# Side-chain replacements in a minibinder against a Streptomyces DUF985 protein

The target was a DUF985 domain-containing protein from Streptomyces, possibly one domain of it: MITSLWESPVHTAQLASDVLARVAADSGLLPSLLPTGHPGRDLTWTSRTEQWKGGFHAGLRHGTGAWCALIVLDARTSHAETLSGAVVLHDPRAGAANVGLPGLPWGRPLTLTTRPGLLAVVPGWLGWQVAPVRADDERTVLTADSA

The starting design was an 84-residue helical minibinder: HHHRFSRRRKRSIIEALLRAWFRLSRRIERSEDEDPSSEARRFFKRFYKLFWKLVDVFDDDDDDDDDDDFERLLRELLRIFREL

This is the structural model for those sequences.
Amino acid sequence: MITSLWESPVHTAQLASDVLARVAADSGLLPSLLPTGHPGRDLTWTSRTEQWKGGFHAGLRHGTGAWCALIVLDARTSHAETLSGAVVLHDPRAGAANVGLPGLPWGRPLTLTTRPGLLAVVPGWLGWQVAPVRADDERTVLTADSA
Amino acid sequence: HHHRFSRRRKRSIIEALLRAWFRLSRRIERSEDEDPSSEARRFFKRFYKLFWKLVDVFDDDDDDDDDDDFERLLRELLRIFREL
Repeated sequence: MITSLWESPVHTAQLASDVLARVAADSGLLPSLLPTGHPGRDLTWTSRTEQWKGGFHAGLRHGTGAWCALIVLDARTSHAETLSGAVVLHDPRAGAANVGLPGLPWGRPLTLTTRPGLLAVVPGWLGWQVAPVRADDERTVLTADSA
Repeated sequence: HHHRFSRRRKRSIIEALLRAWFRLSRRIERSEDEDPSSEARRFFKRFYKLFWKLVDVFDDDDDDDDDDDFERLLRELLRIFREL
């Protein structure tokens, strides 16, 4: 029998603009935005709004509780490419980046373009970073941690 | 040596540079030598400027002059990583 242990459940969604406006005005709506059955719906969340301006980057971050969420509330994007201010979710498995076999995605990060309406919810222990933000770009991001 | 960079290869190189930057930036920020006005801040500013110039060259055109500019910027970026 093969058993899967230590899953990294990542949820991403694109919020409609009216929903995005409501959660920007009332971050208490965040649990209701999670899929039915997601454990975070029944938890207490603490949120904050961050401004990622030109020259910003973030070193390795992780949440403080069971789940970590982020919602891109607004963005100014000066170029068509999608890397400025992208959120990069790292493979948490030690040594995974050392696998050099073609076709194995081990160690490959998941890159999320930070456009308005992006919602991501990840386990609190999952590490992530923010790619450098272009000089003329801005991101307004709600970040939150559950209990 | 003539440089033949396909658009696919250029994209792959850009992604690899960003991954290398993430790994190195984590090491720098964990260093107890780090200072906001220090060498670490200079490294981040140098990488930031050159990296986005490289992406801009990638986006603008595929003629032979663009391949030379791409390679030059790539060599400068690789030099930054060796200095650390």

The site combined strands and loops. Binder helix 1 lay against target strand residues Val88, Gln129, Val130 and Ala131. Helix 2 covered target loop residues Gly55, Glu81, Leu83, Ser84, Pro132 and Arg134, and both helices reached target His57. All structures and binding effects described here were computed, not measured.

## Helix 1 and its neighbours

Step 1 changed binder phenylalanine 22 to aspartate and glutamate 29 to serine. Phe22 had rested on all four strand residues, while Glu29 had hydrogen-bonded to target His57 and the Gly59 backbone. Predicted binding was weaker, and no reliable pose emerged. Burying a charge in place of an aromatic ring was probably costly, although the two replacements were not separated.

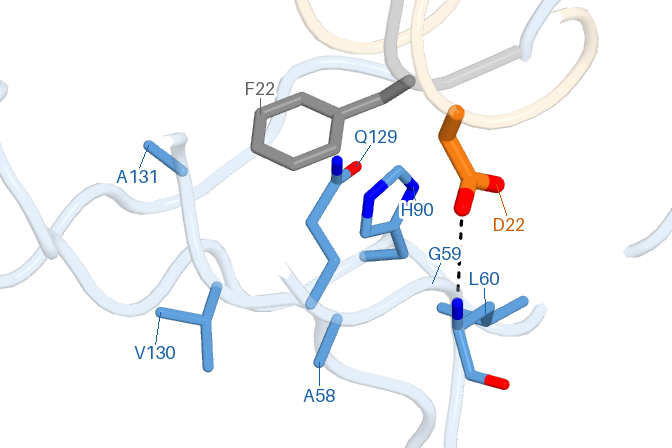
Binder phenylalanine 22 (gray) to aspartate (orange), with target residues including Gln129, Val130 and Ala131 in blue. Only one of the repeated predictions is pictured each time, with dashes for its possible hydrogen bonds; a bond that most other predictions lack is treated as absent in the text.

Step 2 changed binder tryptophan 21 to valine and valine 55 to aspartate. Trp21 had touched target His57 and Pro132, and Val55 target Glu81. The variant ranked about level with the running best and was not kept. In a shifted pose, Val21 only grazed the target, but Asp55 hydrogen-bonded to target Thr82 and formed a salt bridge with Arg134, while binder Arg7 paired with target Glu81. New polar contacts may have offset lost packing.

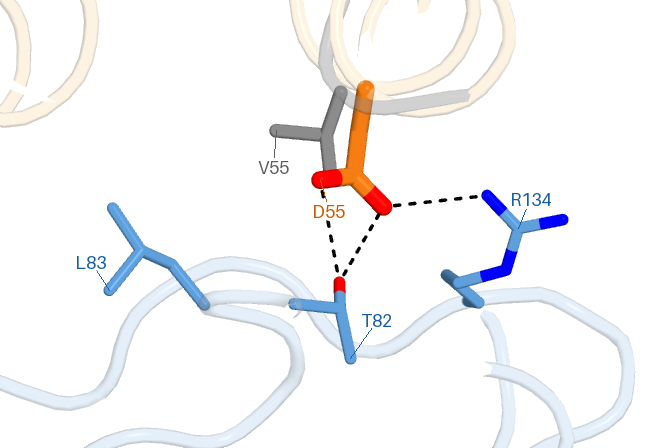
Binder valine 55 to aspartate near target Thr82, Leu83 and Arg134, with the old binder overlaid on the new pose.

Step 3 changed binder phenylalanine 22 to asparagine, removing the ring from the target strands. The variant underperformed in silico and could not be placed with confidence. Because asparagine is neutral, this suggested that losing the hydrophobic ring was harmful even without an added charge.

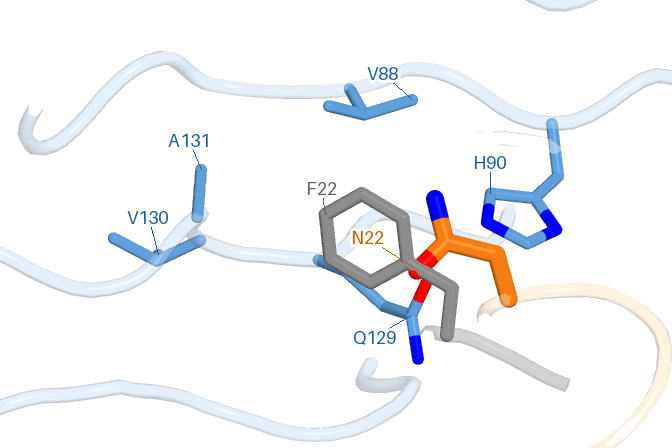
Binder phenylalanine 22 to asparagine, beside target Val88, Gln129 and Ala131.

Step 4 changed binder arginine 26 to methionine. The arginine had lain against target Leu60 and Gln129 and hydrogen-bonded to His90 and Gln129. Predicted binding was essentially unchanged, and Arg26 stayed. The pose was uncertain, so contacts could not explain the tolerance.

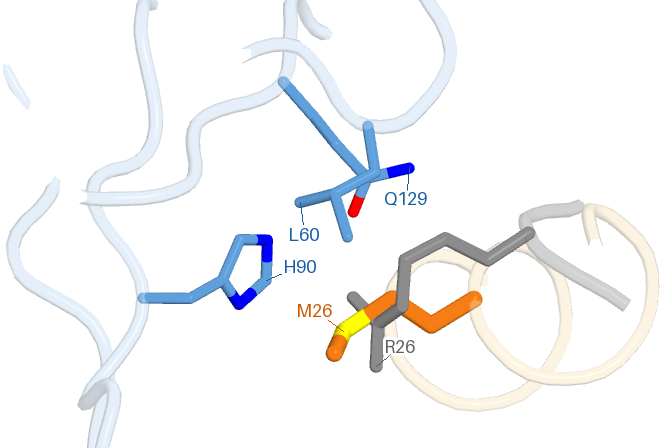
Binder arginine 26 to methionine, with target Leu60, His90 and Gln129.

Step 5 changed binder leucine 18 to valine and phenylalanine 44 to methionine. These had contacted target Ala131 and His57, respectively. The pair ranked worse and gave no dependable pose. The shorter valine may have reached the strand less well, but either replacement could have been responsible.

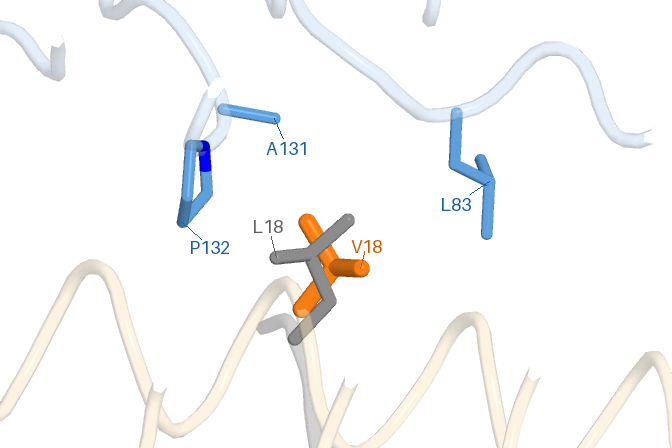
Binder leucine 18 to valine, near target Leu83, Ala131 and Pro132.

Step 6 changed binder glutamate 15 to methionine and lysine 49 to aspartate. Neither original residue had touched the target consistently. Predicted binding was stronger, and both replacements entered the running best. Met15 settled against target Leu83, Asp49 made no lasting contact, and binder Tyr48 gained a hydrogen bond to the target Gly55 backbone. Covering a leucine with a flexible nonpolar side chain plausibly helped, though neither replacement was tested alone.

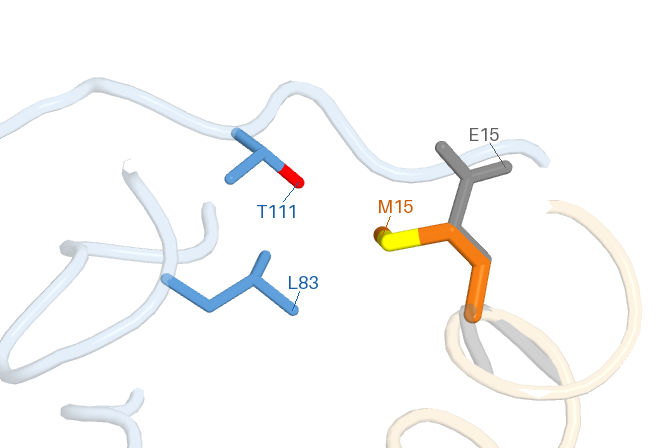
Binder glutamate 15 to methionine, with target Leu83 and Thr111.

## Around target His57 and Pro132

Step 7 changed binder tryptophan 52 to phenylalanine. The indole had spanned target Glu81, Leu83, Ser84, Pro132 and Arg134. The variant ranked far worse, with no trustworthy pose. A single ring was probably too small to bridge the two loops that carry these residues.

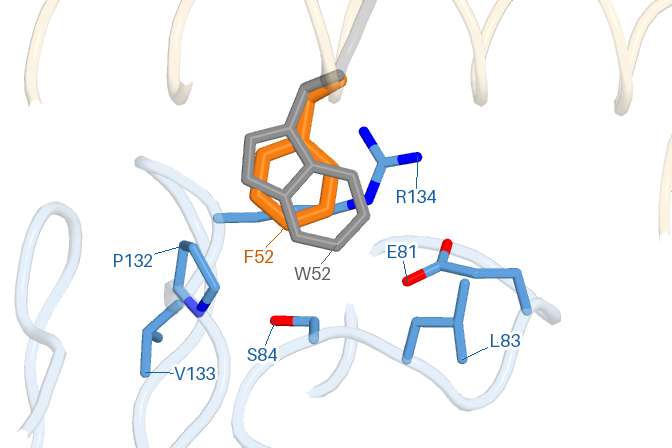
Binder tryptophan 52 to phenylalanine, among target Glu81, Leu83, Pro132 and Arg134.

Step 8 changed binder serine 25 to leucine, removing a hydroxyl that had hydrogen-bonded to target Gln129. The design underperformed the running best in silico. Leu25 leaned on target His57, and binder Phe22 lost a contact it had been making with target His90. The extra bulk may have disturbed neighbouring packing in this polar spot.

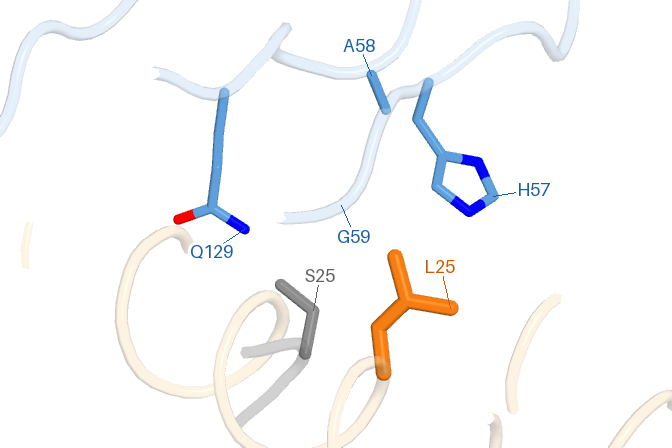
Binder serine 25 to leucine, near target His57 and Gln129.

Step 9 changed binder tryptophan 21 to phenylalanine. In the running best, Trp21 had contacted only target His57. This variant outperformed in silico and was carried forward. Phe21 touched both target His57 and Pro132. A medium-sized ring apparently fitted between them well, whereas the valine of step 2 had reached neither.

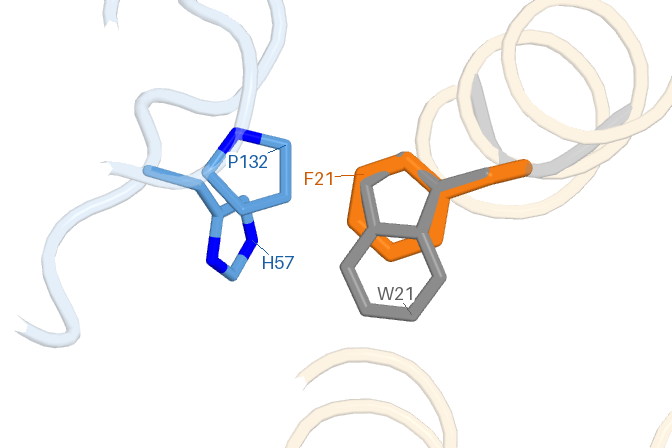
Binder tryptophan 21 to phenylalanine, with target His57 and Pro132.

Step 10 changed binder tryptophan 52 to valine and aspartate 56 to tryptophan. Trp52 had bridged two target loops, and Asp56 had formed a salt bridge with target Arg134. Predicted binding was much weaker. The binder adopted a different pose, in which Val52 retained only target Pro132, while Trp56 lay against target Gly55 and Val133 to Ala135 and hydrogen-bonded to the Val133 backbone. The new indole seemingly could not make up for the original one and the charge pair.

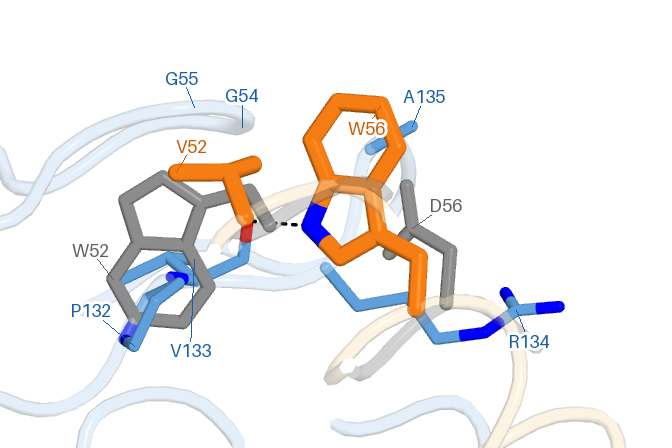
Binder tryptophan 52 to valine and aspartate 56 to tryptophan near target Gly55, Pro132 and Arg134, with the old binder overlaid on the new pose.

## The target strands and Glu81

Step 11 changed binder leucine 18 to glutamate and phenylalanine 22 to tyrosine. Leu18 had touched target Leu83 and Ala131, and Phe22 the target strands and His90. The design ranked far worse, and its placement was unreliable. Both replacements put polar groups into largely nonpolar packing, a likely penalty that this step could not apportion.

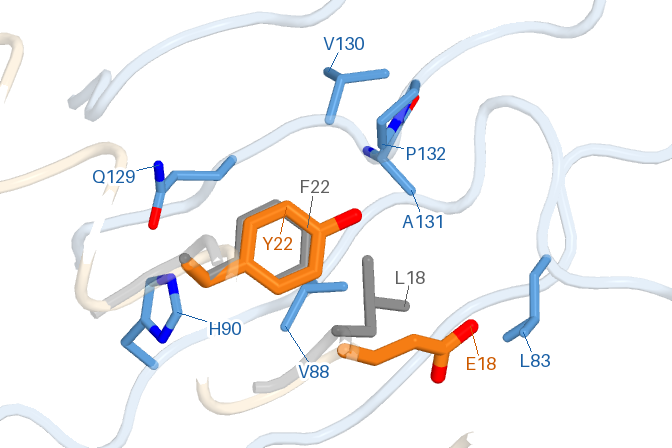
Binder leucine 18 to glutamate and phenylalanine 22 to tyrosine near target Leu83, Val88 and Ala131, with the variant overlaid on the earlier pose.

Step 12 changed binder valine 55 to isoleucine, at a position resting against target Glu81. Modelled binding was weaker. Ile55 touched the same residue, so the contacts did not account for the decline.

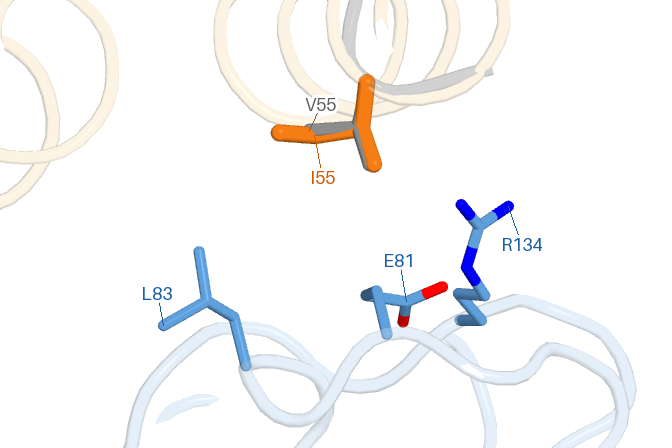
Binder valine 55 to isoleucine, with target Glu81, Leu83 and Arg134.

Step 13 changed binder phenylalanine 22 to tyrosine alone, adding a hydroxyl to the ring that covered the target strands. The variant underperformed by a wide margin in silico. Tyr22 kept target His90 and Gln129 and hydrogen-bonded to the Gly59 backbone, but left Val88, Val130 and Ala131. Binder Arg26 and Glu29 also lost hydrogen bonds. Satisfying the hydroxyl probably drew the ring off its hydrophobic seat, which could also have sufficed to explain step 11.

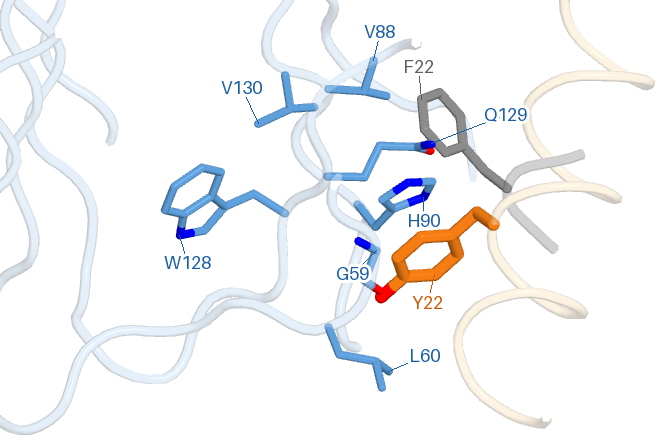
Binder phenylalanine 22 to tyrosine, among target Gly59, Val88, His90 and Gln129.

## Helix 2 and the target loops

Step 14 again changed binder tryptophan 52 to phenylalanine, replacing the loop-bridging indole with binder Phe21 now present. Predicted binding was weaker. Phe52 held target Ser84, Pro132 and Arg134 but no longer reached Glu81 or Leu83, supporting the inference that ring size mattered here.

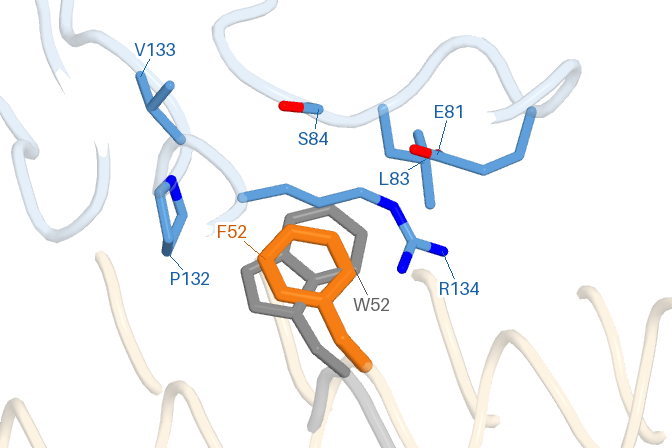
Binder tryptophan 52 to phenylalanine, beside target Glu81, Leu83, Ser84 and Pro132.

Step 15 combined binder tryptophan 52 to phenylalanine with glutamate 71 to aspartate. Trp52 had spanned the loops, whereas Glu71, on helix 3, had no regular target partner. The combination ranked worse. Phe52 made the same reduced contacts, Asp71 stayed off the interface, and binder Phe51 met target Leu83. That added contact apparently did not compensate for the smaller ring.

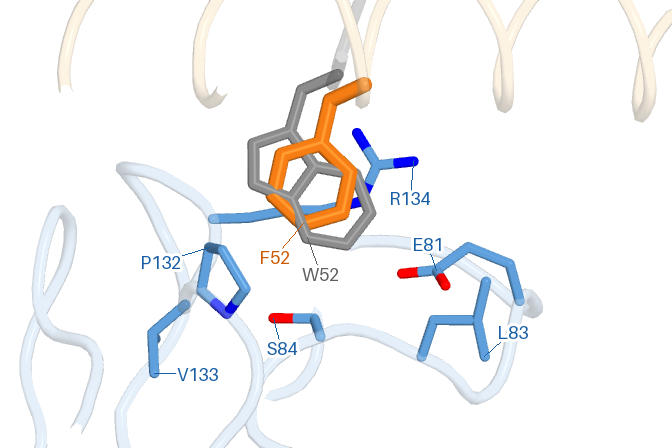
Binder tryptophan 52 to phenylalanine, with target Leu83, Ser84, Pro132 and Arg134.

Step 16 changed binder valine 55 to tyrosine, enlarging the side chain that touched target Glu81. The variant underperformed in silico. Tyr55 contacted target Glu81 and Leu83, and binder Phe51 also reached that leucine. These gains did not explain the outcome, but together with step 12 it suggested that extra bulk was unwelcome here.

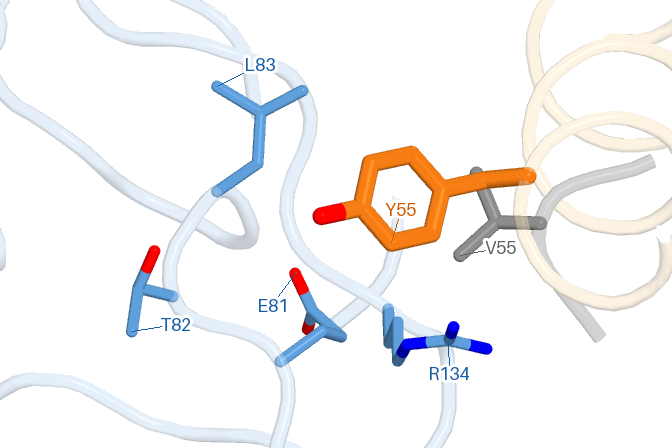
Binder valine 55 to tyrosine, near target Glu81, Thr82 and Leu83.

Step 17 changed binder tryptophan 52 to glutamine, within the contact with target Glu81, Leu83, Ser84, Pro132 and Arg134. Computed binding was far weaker, and the pose was unresolved. A flexible polar amide presumably could not supply the indole's broad, flat surface.

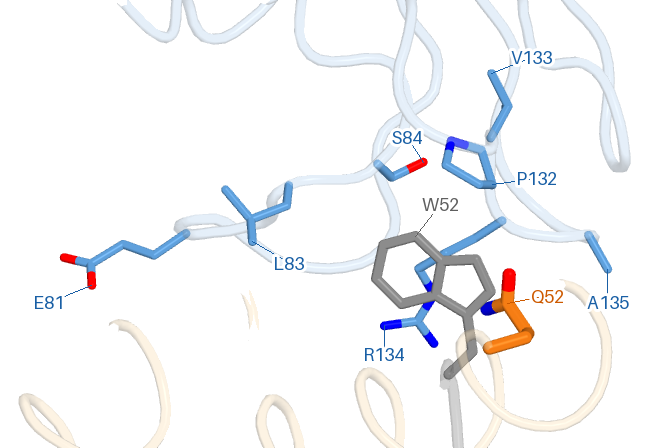
Binder tryptophan 52 to glutamine, among target Glu81, Leu83, Pro132 and Arg134.

Step 18 changed binder phenylalanine 44 to histidine. The phenyl ring had pressed against target His57. The variant ranked far better and became the running best. His44 only brushed target His57, while binder Leu18 gained target Pro132 and binder Phe51 gained target Leu83. Binder Phe22 lost target Val88 and His90, and binder Ser25 lost its hydrogen bond to target Gln129. A smaller, more polar ring may have let the helices settle toward Leu83 and Pro132, although the contacts did not explain so large a gain.

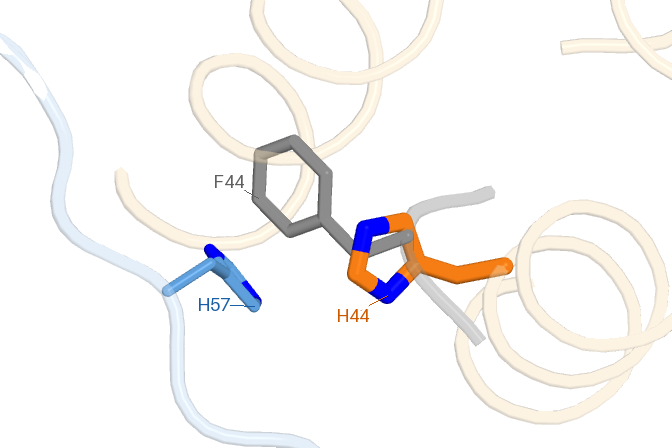
Binder phenylalanine 44 to histidine, beside target His57.

## The interface as a whole

The best design came from step 18 and ranked far better than the start. It carried glutamate 15 to methionine, tryptophan 21 to phenylalanine, phenylalanine 44 to histidine and lysine 49 to aspartate.

Its sequence was: HHHRFSRRRKRSIIMALLRAFFRLSRRIERSEDEDPSSEARRFHKRFYDLFWKLVDVFDDDDDDDDDDDFERLLRELLRIFREL

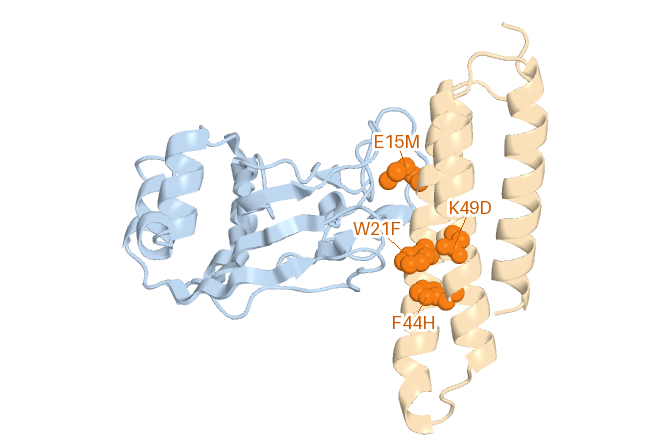
The whole final complex, with the target pale blue, the binder pale orange and the replaced side chains as orange spheres.

In this confidently modelled interface, binder Leu18, Phe21, Tyr48 and Trp52 surrounded target Pro132. Tyr48 also hydrogen-bonded to the target backbone at Gly55, Val133 and Ala135, and binder Asp56 paired with target Arg134. Binder Asp59 remained near the like-charged target Glu81, an arrangement that was never varied.

Overall, the predictions favored a hydrophobic, largely aromatic binder face with closely fitted rings: tryptophan at 52 across the loops, phenylalanine at 22 on the strand, and phenylalanine at 21 against target His57 and Pro132. Around it they favored histidine over phenylalanine at 44 and small side chains at 25 and 55. Support for binder Met15, Leu18, Asp49 and Asp56 was less direct, since each was changed only in a pair. The predictions disfavored a smaller residue at 52, added bulk at 25 or 55, and every polar replacement tried at 22, even one that added only a hydroxyl.